Mutating an antibody Fv against a gammaproteobacterial surface antigen domain

The surface this antibody covers is mostly a stretch of beta strands, where charged, polar and hydrophobic side chains lie close together, with loops at its edges. It belongs to a surface antigen domain-containing protein from Gammaproteobacteria. All structures and binding outcomes here come from computation, not measurement.

Target: MMKKTGLFLIVLISMLMAAQSHGLGLGMLDFLPVKHFTDEDWRMAKASAGKALQQGKEGQVFTWLNEANNHKGAYKLLNILEVDGRACRDLYIRHITRNYKGSGSYRFCKMDSGEWKTTGRTPDE

Starting antibody: VH: EVQLVESGGGLVQPGGSLRLSCAASEITFRYHPKRWVRQAPGKGLEWVSDIFHRGSKRYADSVKGRFSISRDNSKNTMYLQMSDLRAEDTAVYYCARGLYMGPERMDVWGQGTTVTVSS VL: DIQMTQSPASLSASVGDRVTISCQASQDIYDFLNWYQHKPGRAPKLLIFDADDLKTGVPSRFSGSGSGTHFTLTISSLQPEDIATYYCLQGFQSPYTFGGGTKVEIK

In silico complex, binder last:
């Protein structure tokens, strides 16, 4: 009983933290050099990634550059699809900071709230 | 294993038309971007055209208005309709597919079909 | 359009040599650069995608590097089966463009 109660609390806290992160789920992407992002980096990243998810066409690239620190990112819309009735997008993410770079492809699906949330890495097939 | 097979190449006079086909051996055909790339004799590779998952199409400036890409998902086949052919369209034509990751990441290629435009 | 300048146009090297091929973009393409190997009479083959990611099944002697406008393909120890023409391709914006190619031969 108590172990099940503790599990429910852990799941609820995790869901709340995910829902309250960056609105696009970018903060859950530990593999990218986001730990080195300034507040301005995050603002630019969210604007560009959000635009890519909401307005992007297949193959279109959205970019940002913070000239104060030369941090930059690129978001390529790879695919527009539906998964289990939800609108989904596959997005290539490339982030470059002074000493680090990271890239990966991720699937984002639109939640009932209207928020895009990553469901994990884009499947290879 | 995924395989792509081009067909429909041949000898054609300037101003003529030809339709190339690219048959795929995969049941997920419609979910992958497809593209045509050509190589003229003694030249490098040249991107020609793409068709994306949701059917959007792109063309190189050198063929825009003369070539038309299409697909038939029920036959797992992509086509390139070529019209108003010119000597500079002489090339080996390859079809290729992208794996979710955009048309430029071409992980599977066909063996090519030759188009010769000559009087 | 984004122009891709590839150098050298050709090279000759001995088996076991380290070979480096360069590709220069006319504008920042971030890391949207792929490398292809093309042997006469065969289909082109993807080697490297997104500047430095090795495609599964490609020998580890192949590597890529670069970001922005300058990129390289390196073969750490040239083998006889590596005789081919190598092409870079930018995938940043349409129309996608190949470099002019680098023909690699054995001395």
């Amino acid at each position: 009983m108590m172990k099940k109660t503790g599990l429910f609390l852990i799941v609820l806290i995790s869901m709340l933290m995910a829902a309250q992160s960056h609105g696009l789920g970018l903060g859950m992407l530990d593999f990218l050099p986001v730990k080195h992002f300034t507040d301005e980096d995050w603002r630019m990243a969210k604007a560009s990634a959000g635009k890519a998810l909401q307005q992007g066409k297949e193959g279109q690239v959205f970019t940002w550059l913070n000239e104060a620190n030369n941090h930059k990112g690129a978001y390529k819309l790879l695919n527009i699809l539906e998964v289990d009735g939800r609108a989904c997008r596959d997005l290539y993410i490339r982030h470059i900071t002074r000493n680090y770079k990271g890239s990966g492809s991720y699937r984002f699906c639109k939640m009932d709230s209207g928020e895009w949330k990553t469901t994990g890495r884009t499947p290879d097939e | 294993e995924v395989q792509l097979v081009e067909s429909g190449g041949g000898l054609v006079q300037p101003g003529g038309s030809l339709r190339l086909s690219c048959a795929a051996s995969e049941i997920t055909f419609r979910y992958h971007p497809k593209r045509w790339v050509r190589q003229a004799p003694g030249k490098g590779l040249e991107w020609v055209s793409d068709i994306f998952h949701r059917g959007s199409k792109r063309y190189a400036d050198s063929v825009k208005g003369r070539f038309s890409i299409s697909r038939d998902n029920s036959k797992n086949t992509m086509y390139l309709q070529m019209s108003d052919l010119r000597a500079e369209d002489t090339a080996v034509y390859y079809c290729a597919r992208g794996l979710y990751m955009g048309p430029e990441r071409m992980d599977v290629w066909g063996q090519g079909t030759t188009v010769t435009v000559s009087s | 359009d984004i122009q891709m300048t590839q150098s050298p146009a050709s090279l000759s090297a001995s088996v076991g040599d380290r070979v480096t091929i360069s590709c220069q973009a006319s504008q920042d393409i971030y890391d949207f650069l792929n490398w292809y190997q093309h042997k006469p009479g065969r289909a082109p083959k993807l080697l490297i995608f997104d500047a430095d990611d090795l495609k599964t099944g490609v020998p580890s002697r192949f590597s890529g590097s670069g970001s922005g406008t300058h990129f390289t393909l390196t073969i750490s120890s040239l083998q006889p089966e590596d005789i081919a023409t190598y092409y870079c391709l930018q995938g940043f914006q349409s129309p996608y463009t190949f470099g002019g190619g680098t023909k690699v031969e054995i001395k």

Numbering runs sequentially along each chain. Antibody residues are marked heavy or light, and unmarked residues are the target's. Each round is compared with the baseline, the best design so far.

1. What do heavy S56->R and heavy P103->G do to the starting design? Predicted affinity rises sharply, and both mutations enter the baseline. The serine only grazes E58, whereas the longer arginine hydrogen-bonds to that residue's backbone and lies against K57, despite their like charges. The glycine makes scant contact with L78, though removing proline may relax its loop. Either mutation could be responsible.

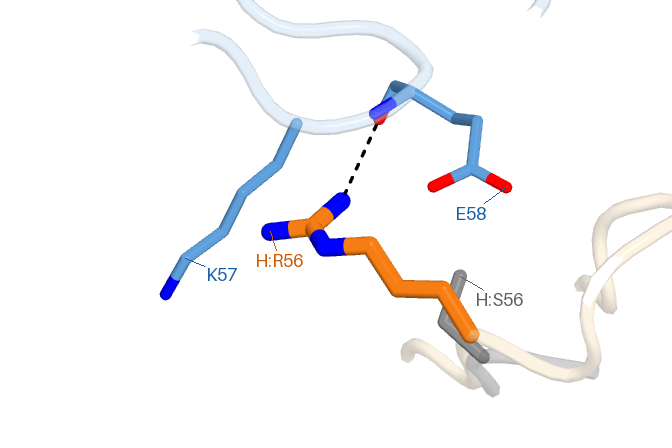
Heavy S56->R beside K57 and E58, with the old side chain gray, the new one orange and target residues blue. Throughout, dashed lines are the polar contacts of just the one model drawn; only those that persist from model to model count as bonds in the text.

2. How do light D50->L and light Y96->F fare? They bring a large predicted loss. The aspartate rests against Y92, which leucine only brushes, and phenylalanine gives up the tyrosine's faint contacts with G59 and K76. Both mutations remove polar groups, which may suit this lysine- and arginine-bearing surface poorly.

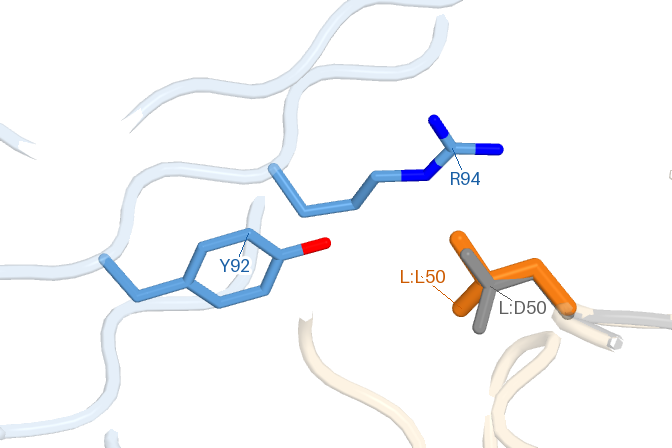
Light D50->L near Y92 and R94, with the old binder laid onto the new pose.

3. What about heavy R105->H with light D28->G? Computed binding goes far down, and no reliable pose emerges. In the baseline, the arginine hardly reaches Y92, while the aspartate forms a salt bridge with K72. Glycine cannot supply that charge, a plausible cause, although the histidine may contribute.

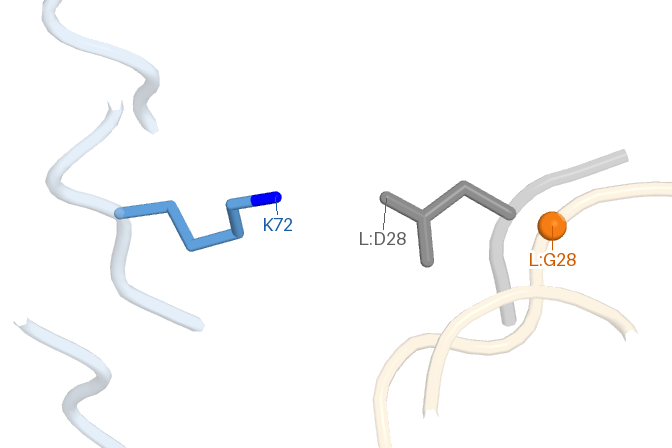
Light D28->G, shown with K72.

4. What follows from light F92->Q alone? Predicted affinity falls steeply, and the antibody cannot be placed with confidence. The phenylalanine covers V61 and T63, whose methyl groups offer a small nonpolar patch. A flexible, polar glutamine is probably a poor substitute for the ring there.

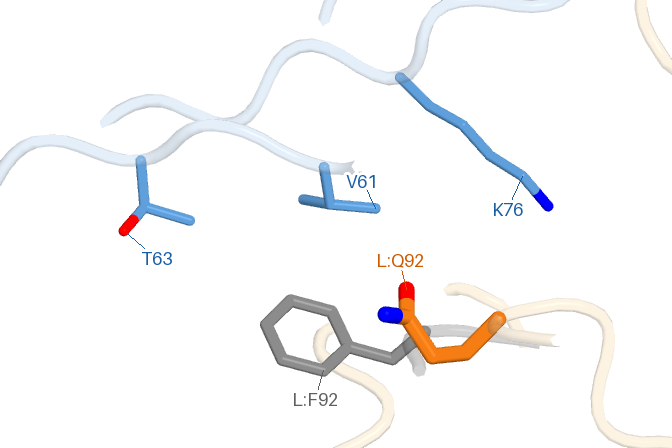
Light F92->Q, shown with V61, T63 and K76.

5. Where do heavy F52->A and heavy Y100->A lead? The design is far inferior by the score. The phenylalanine lies across E58 and G59, and its replacement keeps only E58. The tyrosine packs against D124 and hydrogen-bonds to it, while alanine merely skims L78 and N79. Methyl groups seem too small to replace these rings, though the separate costs are unknown.

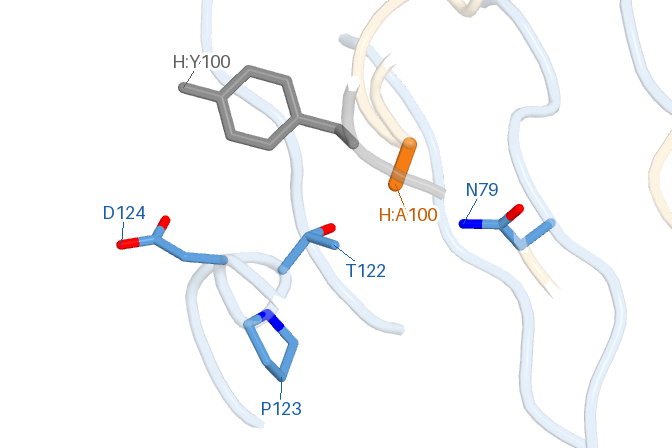
Heavy Y100->A, shown with N79, T122, P123 and D124.

6. Do heavy G103->S and light Y96->G help or hurt? They are expected to hurt badly. Neither new residue holds a steady contact, but the old ones touch the target only lightly. Elsewhere, heavy F52 leaves G59, while heavy M101 gains a backbone hydrogen bond with L78. These contacts do not explain so large a loss.

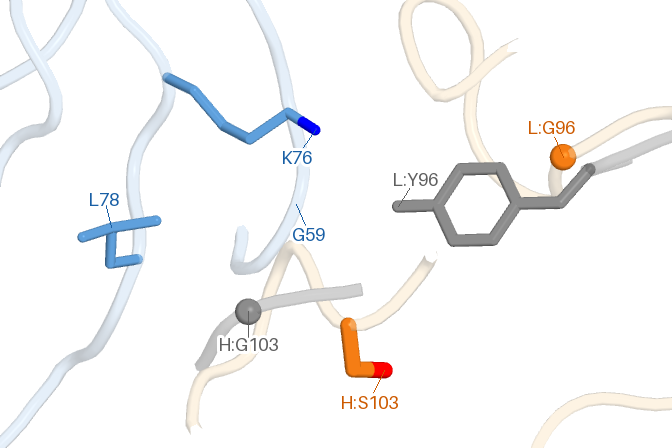
Light Y96->G and heavy G103->S, shown with G59, K76 and L78.

7. What happens with heavy H32->E and light Y96->L? Computed binding drops a long way. The histidine hydrogen-bonds to E125, whereas glutamate makes no lasting contact, perhaps because the two acids repel. Leucine also stays clear of the target. The pose shifts, and although new contacts form, heavy E104 loses its salt bridge with K76.

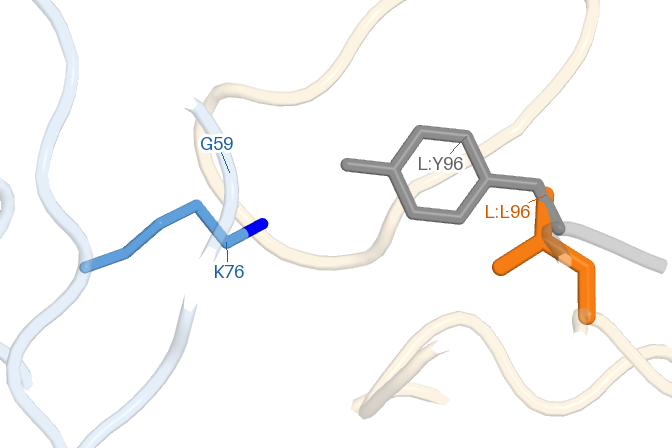
Light Y96->L, shown with G59 and K76.

8. How does the baseline respond to heavy G102->S and light F32->L? The predicted loss is large. The glycine's backbone hydrogen bond with L78 disappears as the pose moves. The phenylalanine spans V61, A74, K76 and Y92, while leucine scarcely meets Y92 alone. Lost backbone pairing and lost coverage are both plausible causes.

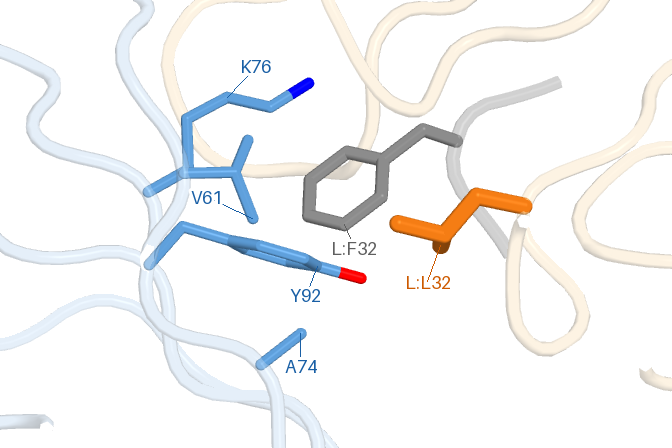
Light F32->L, shown with V61, A74, K76 and Y92.

9. What comes of heavy H53->V and light Y30->V? Predicted affinity falls, though less severely. The heavy position has little contact before or after. The tyrosine, however, lies over T63, K72 and A74, and the shorter valine only grazes T63, A74 and I96, making this the likelier source of the loss.

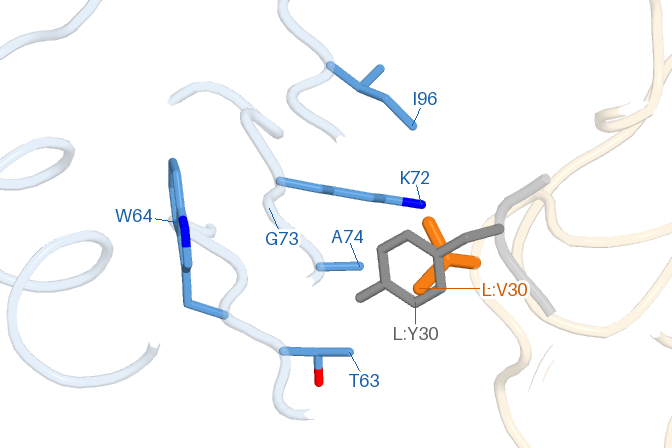
Light Y30->V, shown with T63, K72, A74 and I96.

10. And if light Y30->H is paired with light Y96->S? The result is far inferior by the score. Smaller polar residues replace both the tyrosine covering T63, K72 and A74 and the one near G59 and K76. Without a trustworthy pose, their new contacts cannot be read.

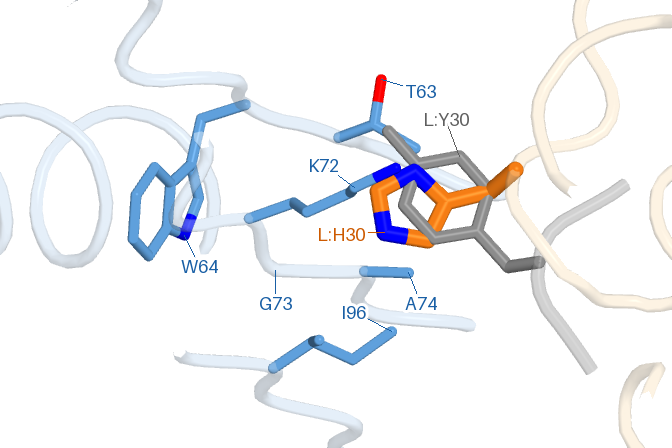
Light Y30->H, shown with T63, K72, A74 and I96.

11. What does light Y30->H do by itself? Computed binding goes down sharply. Histidine keeps T63 and K72 but loses A74, and the salt bridge from light D28 to K72 breaks. Having a ring is apparently not enough, and tyrosine's larger, more hydrophobic face may be what this site favors.

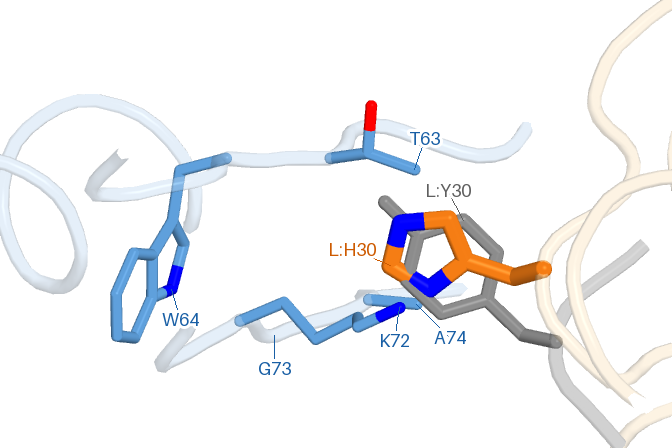
Light Y30->H, shown with T63, W64, K72, G73 and A74.

12. How do light D31->E and light F32->Y compare with the baseline? They give a large predicted loss. Glutamate preserves the salt bridge with R94 but lacks the aspartate's hydrogen bond to Y92, and tyrosine loses A74. The pose shifts, taking heavy F52 off E58 and G59. This region may have little room for even slightly longer side chains.

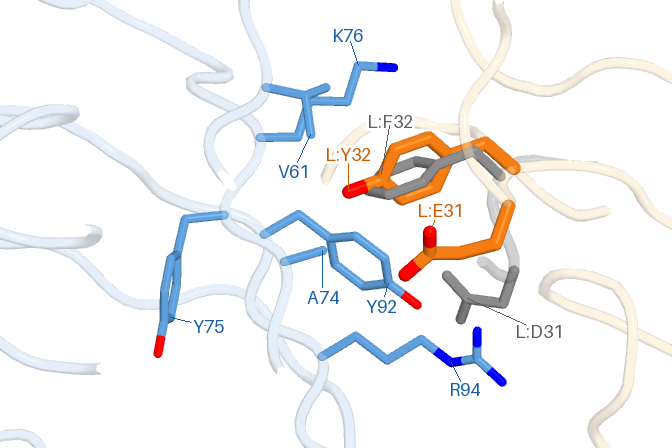
Light F32->Y and light D31->E, shown with V61, A74, K76, Y92 and R94.

13. What is the effect of heavy T28->K with light D53->T? Predicted affinity rises, and both mutations join the baseline. The lysine reaches E125, where the old threonine has no stable contact, and its positive charge plausibly suits the acidic end of the target. Heavy Y100 also gains contact with T122 and a hydrogen bond to the P123 backbone. The light position has no steady contact in either form, but an indirect contribution remains possible.

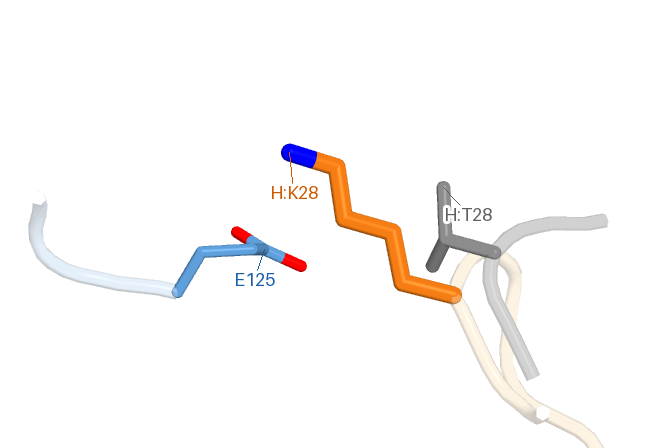
Heavy T28->K, shown with E125.

14. Which way does light G91->N move the prediction? It brings a predicted gain and is kept. Both residues hydrogen-bond to K76 through their backbone, so the benefit seems indirect. Heavy G103 now adds a backbone hydrogen bond to K76, and heavy E104 settles against L78. Other contacts lapse, including the bond from heavy Y100 to P123. Asparagine may adjust how the two chains' loops meet around K76.

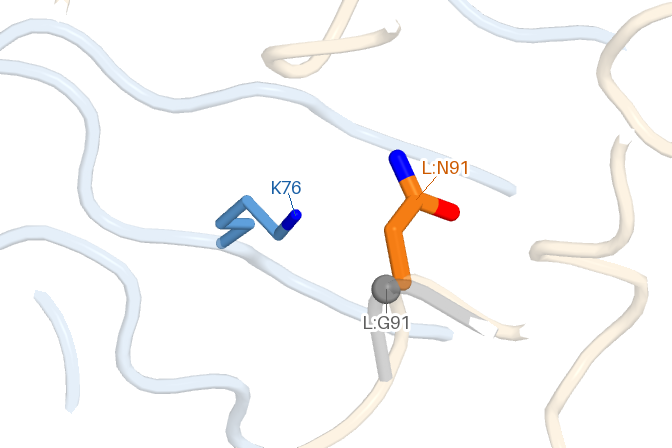
Light G91->N, shown with K76.

The best design comes from round 14 and is far superior to the start by the score. It carries heavy T28->K, S56->R and P103->G, with light D53->T and G91->N.

Final antibody: VH: EVQLVESGGGLVQPGGSLRLSCAASEIKFRYHPKRWVRQAPGKGLEWVSDIFHRGRKRYADSVKGRFSISRDNSKNTMYLQMSDLRAEDTAVYYCARGLYMGGERMDVWGQGTTVTVSS VL: DIQMTQSPASLSASVGDRVTISCQASQDIYDFLNWYQHKPGRAPKLLIFDADTLKTGVPSRFSGSGSGTHFTLTISSLQPEDIATYYCLQNFQSPYTFGGGTKVEIK

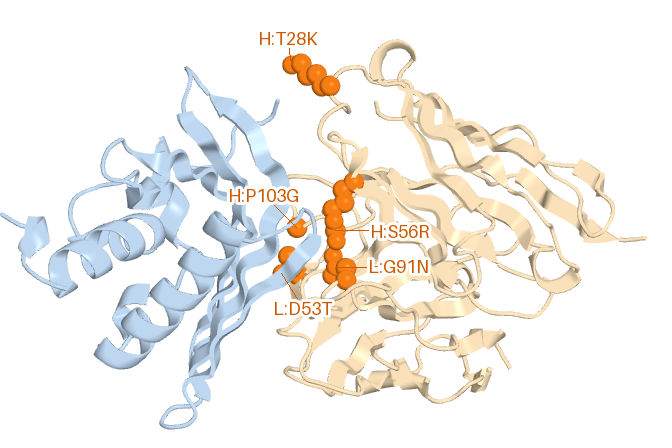
The whole final complex, with the target pale blue, the binder pale orange and side chains that differ from the start as orange spheres.

What, then, does this target want? The predictions favor aromatic cover over its strands: light Y30 on T63, K72 and A74, light F92 on V61 and T63, and light F32 on A74, K76 and Y92. Single mutations support the first two, while the case for light F32, heavy F52 and heavy Y100 rests on pairs.

Around these rings, the models favor acids facing the target's bases: light D28 at K72, light D31 and light D50 at R94, and heavy E104 at K76. They also prefer asparagine at light 91, arginine at heavy 56 together with glycine at heavy 103, and lysine at heavy 28 together with threonine at light 53.

They argue against shrinking the rings, removing the acids or assuming that a similar side chain will fit. Replacing heavy G102, heavy G103 or light Y96 also accompanies large predicted losses, though none of those mutations is tested alone.